What does a binder do with a tyrosine set among the helices of a protein surface? That ring is the most distinctive residue of this site. It is flat and greasy enough to pack against, yet it carries a hydroxyl that can hydrogen-bond. It belongs to a DUF327 domain-containing protein from an unclassified member of the Bacillota.

Target sequence: MSMKVGRRRAEPGTVTTGRGTAWRGQARSTAFQDELRVRQAELQAETERTIADVDAAAARLRAELSLEALREYKEAIRQAVSAALARMYAVQAETGFGRGGRRRLLFVVRTIDAKLEEMTRMLLARERDNLALVARLDEIRGLLLDLYQ

The tyrosine is Tyr89. Around it the target offers nonpolar side chains, among them Phe32, Leu85, Ala86, Ala93 and Leu106. Charge lies close by: Glu35, Glu42, Glu46 and Glu75 are acidic, while Arg19, Arg39, Arg78 and Arg102 are basic. So which binder side chains suit which part of this surface?

The binder is a small helical protein of 92 residues, and it begins as the first baseline.

Starting binder sequence: SDELRELVEIAKSELDDVIRLLIIEFFALESGDEELDQQIQQLLFQYSRVVRAARRATSDERLRKVYRLFKGLIRKAERLLERIRRKRRRRR

Folding the sequences together gives this model.
């Protein structure tokens, strides 16, 4: 066994002795780490796409100040929030995100919802404060970046 | 086809809306219900995988599969949301 023990039950080359055993464990761990890297790269690319979509919709809303442009902006925000929630659960599977992390994410999502409702009220009430609208767009963008941290 | 891609995007948008409501209302419930938490986590894991498949789909066959998967997730999310809403009503 000393030659040893590195041998798996039916396979050669297990060394721990065990070097083969360790290498096989590392091989499985490496495959798992490769899967995690692919997921992380895809989540990062998704983040970049949803931020770009939000920025484009925000620019249209600034230019138009219309309920239709606001509707498209809200849709871009919904997609960004959903991508962030999917990323959150991927992080939890790896690191144990914790109760505090979940509460922070919920607070941020609720704050985004409140600011979207405020923007809807501003447009329906015909408030023509372009500075207030721009401030809300900037605030929501900052909150989205917090979700993707 | 362009029509099929549009249907997939509509289904994803519908699922996104239900997922937002589900998370907000689950946290508002403050129940500590581990079974619901686990089922929501499983749903979001499946959602992440289907979104990835949708991004990579290049054939109508794969787009139809993705569409069916999104519709299934919508139904699952709606059932979870209704369970949460029933629990919230009982706590009032």
């Amino acid at each position: 066994m000393s030659m040893k023990v590195g041998r798996r039950r039916a396979e050669p080359g297990t060394v721990t002795t065990g070097r083969g055993t360790a290498w096989r464990g590392q091989a499985r761990s490496t495959a798992f780490q490769d899967e995690l890297r692919v997921r992380q790269a895809e989540l990062q690319a998704e983040t970049e796409r949803t931020i770009a979509d939000v920025d484009a919709a925000a620019a249209r809303l600034r230019a138009e100040l219309s309920l239709e442009a606001l509707r498209e902006y809200k849709e871009a925000i919904r997609q960004a929030v959903s991508a962030a929630l999917a990323r959150m659960y991927a992080v939890q599977a790896e690191t144990g995100f914790g109760r505090g992390g979940r509460r922070r994410l919920l607070f941020v999502v609720r704050t985004i919802d409140a600011k979207l409702e405020e923007m809807t009220r501003m447009l329906l009430a015909r408030e023509r404060d372009n500075l207030a609208l721009v401030a809300r767009l900037d605030e929501i963008r900052g909150l989205l970046l917090d979700l993707y941290q | 086809s362009d029509e099929l891609r549009e249907l997939v995007e509509i289904a994803k948008s519908e699922l996104d809306d239900v997922i937002r409501l589900l998370i907000i209302e689950f946290f508002a419930l403050e129940s500590g219900d581990e079974e619901l938490d686990q089922q929501i986590q499983q749903l979001l894991f499946q959602y992440s995988r289907v979104v990835r498949a949708a991004r990579r789909a290049t054939s109508d066959e794969r787009l139809r599969k993705v569409y069916r998967l999104f519709k299934g997730l919508i139904r699952k999310a709606e059932r979870l949301l209704e369970r949460i809403r029933r629990k919230r009503r009982r706590r009032r």

Structures and outcomes alike are computed, not measured: each effect comes from asking a structure prediction model how it rates the interface with and without a change. Whether any of these designs really binds is unknown. For the starting binder, the model does not settle on a placement it trusts, so no contacts can be read from it.

## Asp37 to Arg

Asp37 sits on the binder's second helix. What happens if its negative charge becomes a positive one, on a longer side chain?

Prediction: predicted affinity falls, and the baseline stays as it was. Neither the old aspartate nor the new arginine has a trustworthy placement against the target. The contacts therefore cannot say why the reversed charge scores worse.

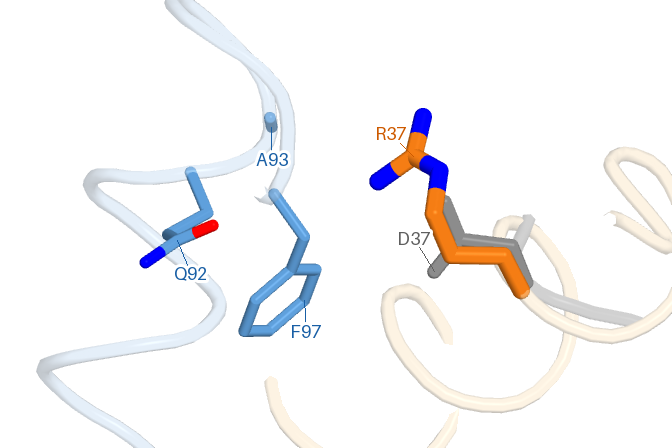
Close-up of Asp37 to Arg, the old binder laid onto the new pose, with the old side chain gray, the new one orange and the target's Gln92, Ala93 and Phe97 blue. Throughout, dashed lines are the polar contacts of just the one model drawn; the text counts only contacts that most of the models share.

## Ile40 to Lys with Ser48 to Asn

Two replacements arrive together on the second helix. Ile40 gives up a nonpolar side chain for a charged one, and Ser48 becomes a larger polar residue. Can the helix take both?

Prediction: this mutant loses predicted affinity, so the baseline is kept. No reliable contacts exist for either position, before or after. Nor can the loss be assigned to one replacement, because the two are never separated here.

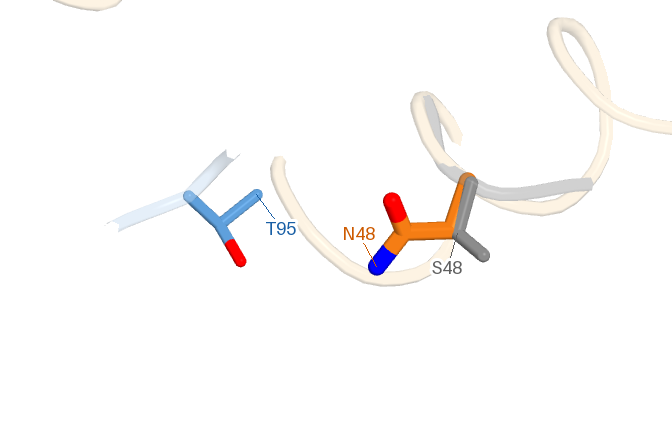
Close-up of Ser48 to Asn, the old binder laid onto the new pose, with the target's Thr95 drawn.

## Arg20 to Gln with Asp37 to Phe

Arg20, on the first helix, loses its charge but stays polar. Asp37 returns, this time as a large aromatic residue. Does trading two charges for a neutral and a nonpolar side chain help?

Prediction: predicted affinity falls again, and the mutant is set aside. The pose is still too uncertain to explain it. Asp37 has now been replaced by arginine alone and by phenylalanine in company, both times at a loss, but only the arginine result belongs to that position by itself.

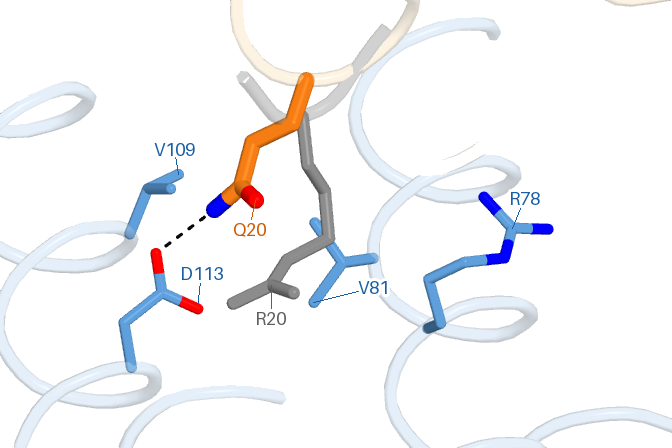
Close-up of Arg20 to Gln, with the target's Arg78, Val81, Val109 and Asp113 drawn.

## Ser13 to Tyr

Ser13 is a small polar residue on the first helix. What does a bulky aromatic side chain do there?

Prediction: there is next to no change in predicted affinity, and the baseline stands. The model still finds no placement it trusts, so the contacts give no reason for the level result.

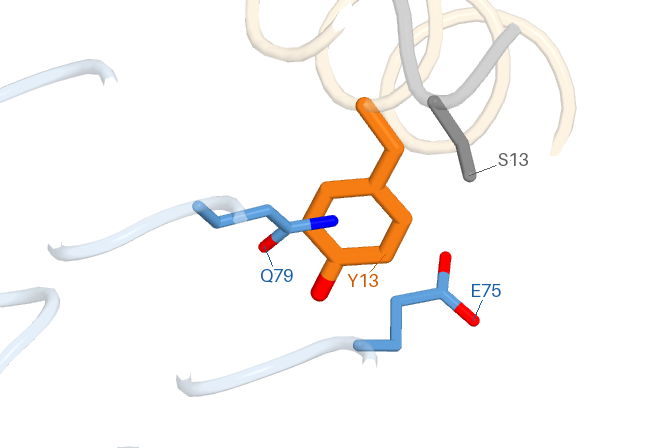
Close-up of Ser13 to Tyr, with the target's Glu75 and Gln79 drawn.

## Ser13 to Val

The same serine now becomes valine, which is nonpolar like much of tyrosine but far more compact. Is that difference in size worth anything?

Prediction: predicted affinity rises by a large margin, and this mutant becomes the new baseline. A confident pose appears with it, in which Val13 rests against the target's Glu75. A compact nonpolar side chain may suit this spot better than a bulky one, since tyrosine brings no gain. Even so, one contact hardly accounts for so large a step.

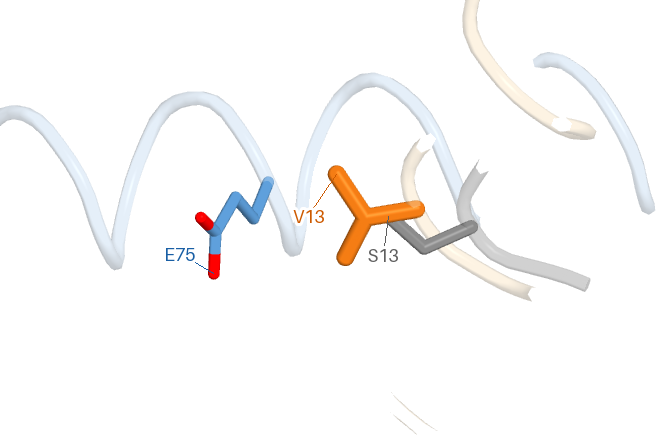
Close-up of Ser13 to Val, with the target's Glu75 drawn.

## Gln41 to Leu

Gln41 lies on the second helix. Leucine is of similar size but drops the polar amide. Does this part of the surface prefer the nonpolar version?

Prediction: yes, predicted affinity rises, and the baseline now carries Leu41 alongside Val13. Glutamine already lies against Tyr89; leucine keeps that contact and adds Ala93. The likely reason is that a nonpolar side chain suits these neighbors better.

The binder also shifts on the target. Lys12 gains a salt bridge with Glu46, and the backbone of Asp16 hydrogen-bonds to Ser82 in place of an earlier hydrogen bond to the same residue. In exchange, Asp16 leaves Arg78, Arg20 leaves Asp113, and the binder's Asp17 comes near Glu75, negative beside negative.

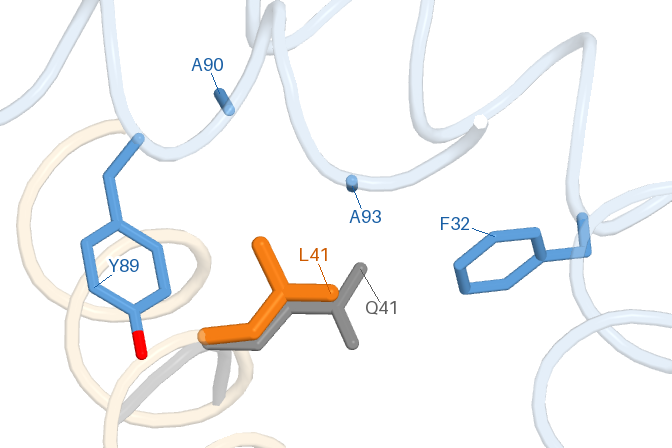
Close-up of Gln41 to Leu, the old binder laid onto the new pose, with the target's Phe32, Tyr89, Ala90 and Ala93 drawn.

## Ile40 to Val

Valine is isoleucine with one carbon fewer. Can so small a trim on the second helix matter?

Prediction: predicted affinity falls steeply, and the baseline keeps Ile40. Isoleucine packs against Tyr89, whereas valine holds no lasting contact with the target. The shorter side chain perhaps fills the space less well.

The whole pose moves too. Val13 loses Glu75, the Asp16 backbone loses Ser82, and Lys12 swaps Glu46 for Glu75. New packing of Arg20 on Asp113 and Ile23 on Val109 does not make up the difference.

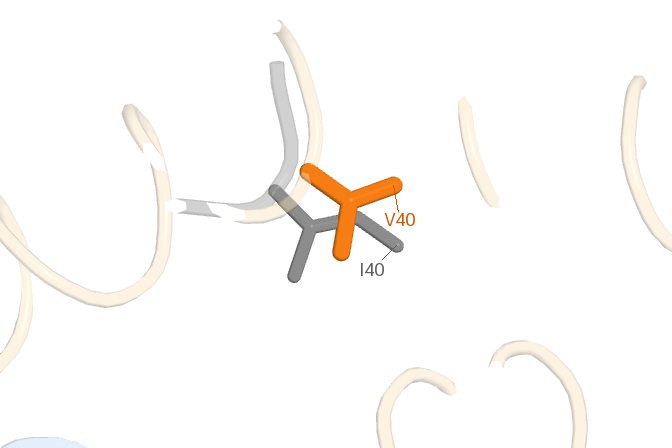
Close-up of Ile40 to Val, the old binder laid onto the new pose, with no target residue near enough to be drawn.

## Asp17 to Asn with Ala28 to Gln

Both replacements fall on the first helix. Asp17 loses its charge at almost constant size, and Ala28 gains a longer, polar side chain. What do they do as a pair?

Prediction: predicted affinity rises, and both replacements enter the baseline. Asp17 had placed its negative charge near Glu75; neutral Asn17 makes only marginal contact with Glu75 and Arg78. Ala28 had grazed Leu106 and Arg110, while Gln28 packs firmly against Leu106.

Relief of like charges and added reach are both plausible reasons, but the pair is never split, so neither earns the credit. The gain also comes despite losses: Asp16 no longer packs on Ser82, nor Ile24 on Val109, and the Asp37 backbone gives up a hydrogen bond to Tyr89.

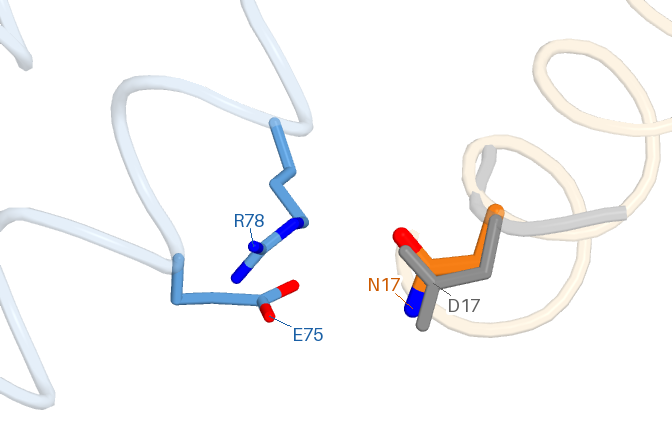
Close-up of Asp17 to Asn, with the target's Glu75 and Arg78 drawn.

## Glu34 to Asp

Glu34 stands near the start of the second helix. If the charge stays but the side chain shortens, does the interface notice?

Prediction: predicted affinity holds about level, and the baseline is unchanged. Glutamate makes only a glancing contact with Thr21, and aspartate makes none that lasts. With so little at stake, a small effect is no surprise, although Phe27 also loses its packing on Leu105.

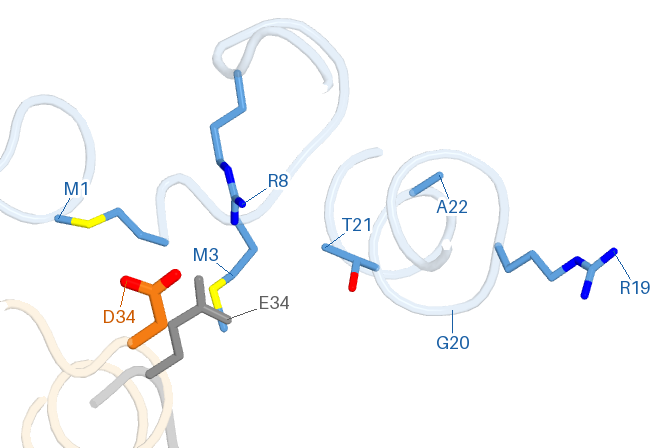
Close-up of Glu34 to Asp, with the target's Met1, Met3, Arg8, Arg19, Gly20, Thr21 and Ala22 drawn.

## Glu34 to Gln

Now the length stays and the charge goes. Is the charge what counts at this position?

Prediction: apparently not, as predicted affinity again stays about where it was and the baseline remains. The slight touch on Thr21 disappears once more. Phe27 loses Leu105, while Leu41 picks up Ala90. Neither the length nor the charge of Glu34 seems to carry much of this interface.

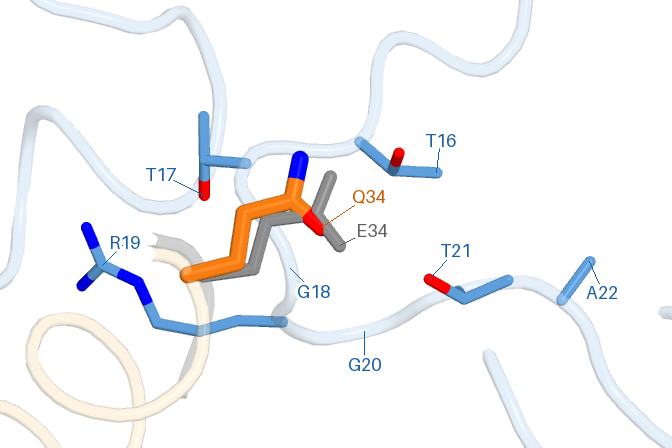
Close-up of Glu34 to Gln, with the target's Thr16, Thr17, Gly18, Arg19, Gly20, Thr21 and Ala22 drawn.

## Asp37 to Glu

Asp37 comes back, this time with its charge preserved on a longer side chain. Does the extra length change anything?

Prediction: hardly, with predicted affinity about even and the baseline retained. Asp37 packs on Arg19, forms a salt bridge with it and hydrogen-bonds to Tyr89. Glu37 turns to a salt bridge with Arg102 instead, and its backbone hydrogen-bonds to Tyr89. One arginine partner replaces another, which may be why the result barely moves. Elsewhere, Leu41 gains Ala90 and Phe27 loses Leu105.

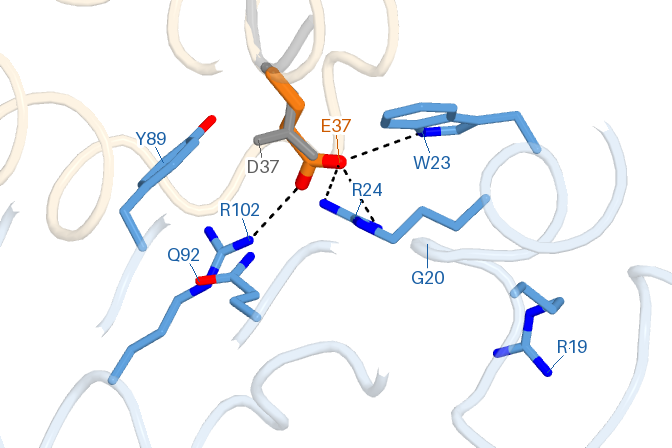
Close-up of Asp37 to Glu, with the target's Arg19, Gly20, Trp23, Arg24, Tyr89, Gln92 and Arg102 drawn.

## Ile23 to Met with Ile24 to Val

Two neighboring isoleucines on the first helix change shape but stay nonpolar. Is being nonpolar enough?

Prediction: no, predicted affinity drops sharply, and the baseline keeps both isoleucines. Ile23 packs on Leu85 and Tyr89, and Ile24 on Leu85 and Leu106. In the mutant, the model no longer trusts any placement. Side-chain shape may matter here, though the pair cannot show which replacement does the harm.

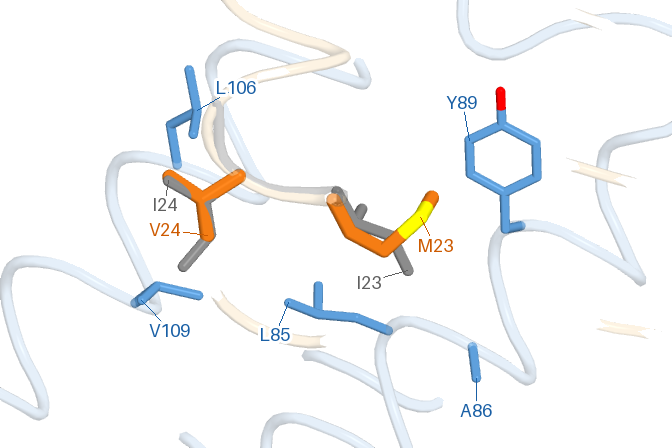
Close-up of Ile23 to Met and Ile24 to Val, the variant laid onto the earlier design's pose, with the target's Leu85, Ala86, Tyr89, Leu106 and Val109 drawn.

## Gln38 to Met with Phe45 to Ile

On the second helix, Gln38 becomes nonpolar and Phe45 trades its aromatic ring for a smaller, branched side chain. Does the surface miss the ring?

Prediction: predicted affinity falls a long way, and the baseline is retained. Gln38 only brushes Trp23 and Gln26, but Phe45 packs on Phe32, Glu35, Leu36 and Arg39. The confident pose is lost. Losing the broad ring is the more obvious suspect, yet the two replacements remain untested apart.

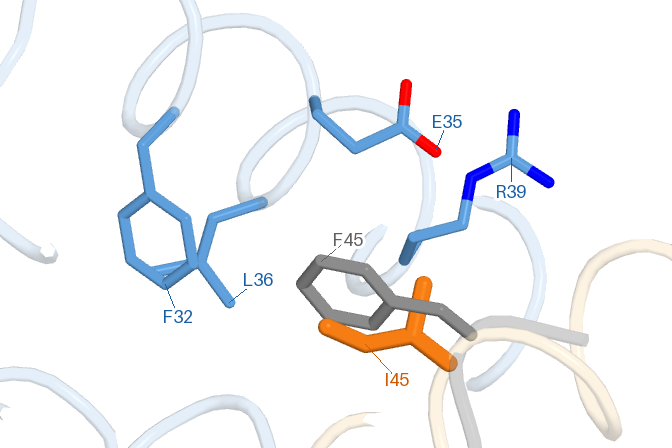
Close-up of Phe45 to Ile, the variant laid onto the earlier design's pose, with the target's Phe32, Glu35, Leu36 and Arg39 drawn.

## Lys12 to Arg with Gln28 to Lys

On the first helix, Lys12 keeps its positive charge in a new shape, while Gln28 acquires one. Are these gentle exchanges?

Prediction: far from it, as predicted affinity falls heavily and the baseline holds. Lys12 forms a salt bridge with Glu46, and Gln28 packs on Leu106; neither contact can be read with confidence in the mutant. A charge may suit the nonpolar Leu106 poorly, but the contacts do not settle which replacement is to blame.

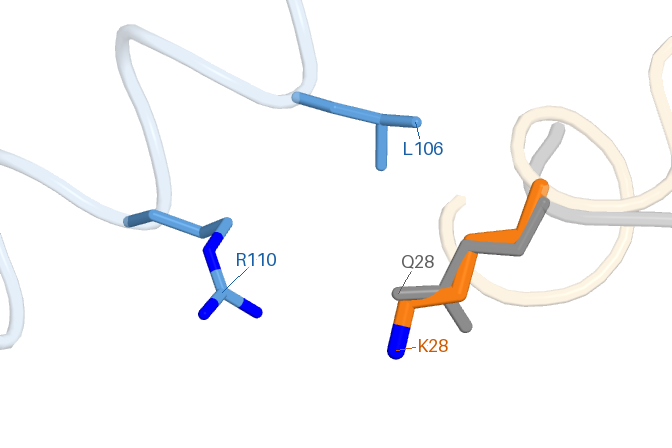
Close-up of Gln28 to Lys, with the target's Leu106 and Arg110 drawn.

## Phe27 to Arg with Asp37 to Leu

Phe27, on the first helix, turns from aromatic to charged. Asp37, on the second, turns from charged to nonpolar. What survives such a swap?

Prediction: predicted affinity falls far below the baseline, which stays in place. Phe27 packs on Tyr89, Phe97, Arg102, Leu105 and Leu106, and Asp37 holds its contacts with Arg19 and Tyr89. Afterward there is no dependable pose. Arginine brings charge to a largely nonpolar pocket, and leucine cannot form a salt bridge; the shares of the two remain unknown.

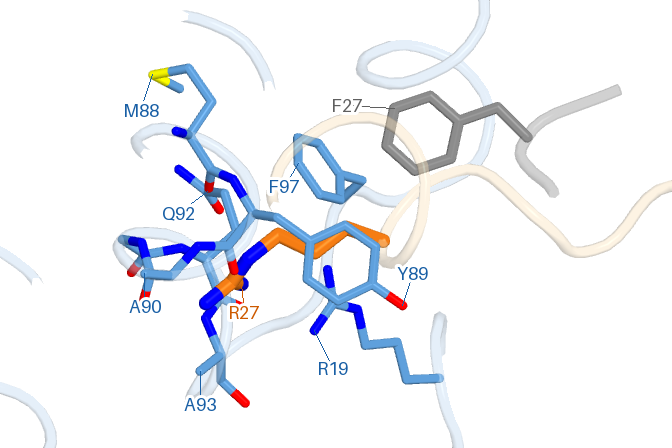
Close-up of Phe27 to Arg, the variant laid onto the earlier design's pose, with the target's Arg19, Met88, Tyr89, Ala90, Val91, Gln92, Ala93 and Phe97 drawn.

## What the target wants

The best design overall is the last baseline, with Val13, Asn17, Gln28 and Leu41. Its predicted affinity is far above that of the starting binder.

Final binder sequence: SDELRELVEIAKVELDNVIRLLIIEFFQLESGDEELDQQILQLLFQYSRVVRAARRATSDERLRKVYRLFKGLIRKAERLLERIRRKRRRRR

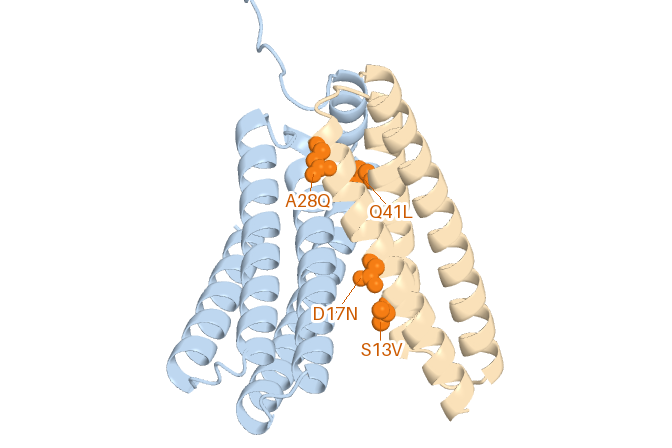
The whole final complex, target pale blue and binder pale orange, with the side chains that differ from the start shown as orange spheres.

What, then, do the predictions favor? Above all, nonpolar packing around Tyr89. Ile40 should stay, since even valine costs a great deal, and Leu41 improves on glutamine. Ile23, Ile24, Phe27 and Phe45 also make broad nonpolar contacts and look worth keeping, though each was changed only in a pair. Leu44 and Phe26 pack on Tyr89 as well, but no replacement tests them.

At the rim, the predictions favor matched charges. Position 37 wants an acid: aspartate and glutamate perform alike, arginine alone does worse, and the phenylalanine and leucine mutants lose too, in company. Lys12 pairs with Glu46, while Arg49, Arg52 and Arg55 form salt bridges with Glu35, Glu42 and Glu46; the three arginines are untested. Position 13 favors compact valine over serine or tyrosine. Asn17 and Gln28 help as a pair, and position 34 tolerates change.

What is best avoided is trimming the nonpolar core, placing charge within it, or reversing the charge at position 37.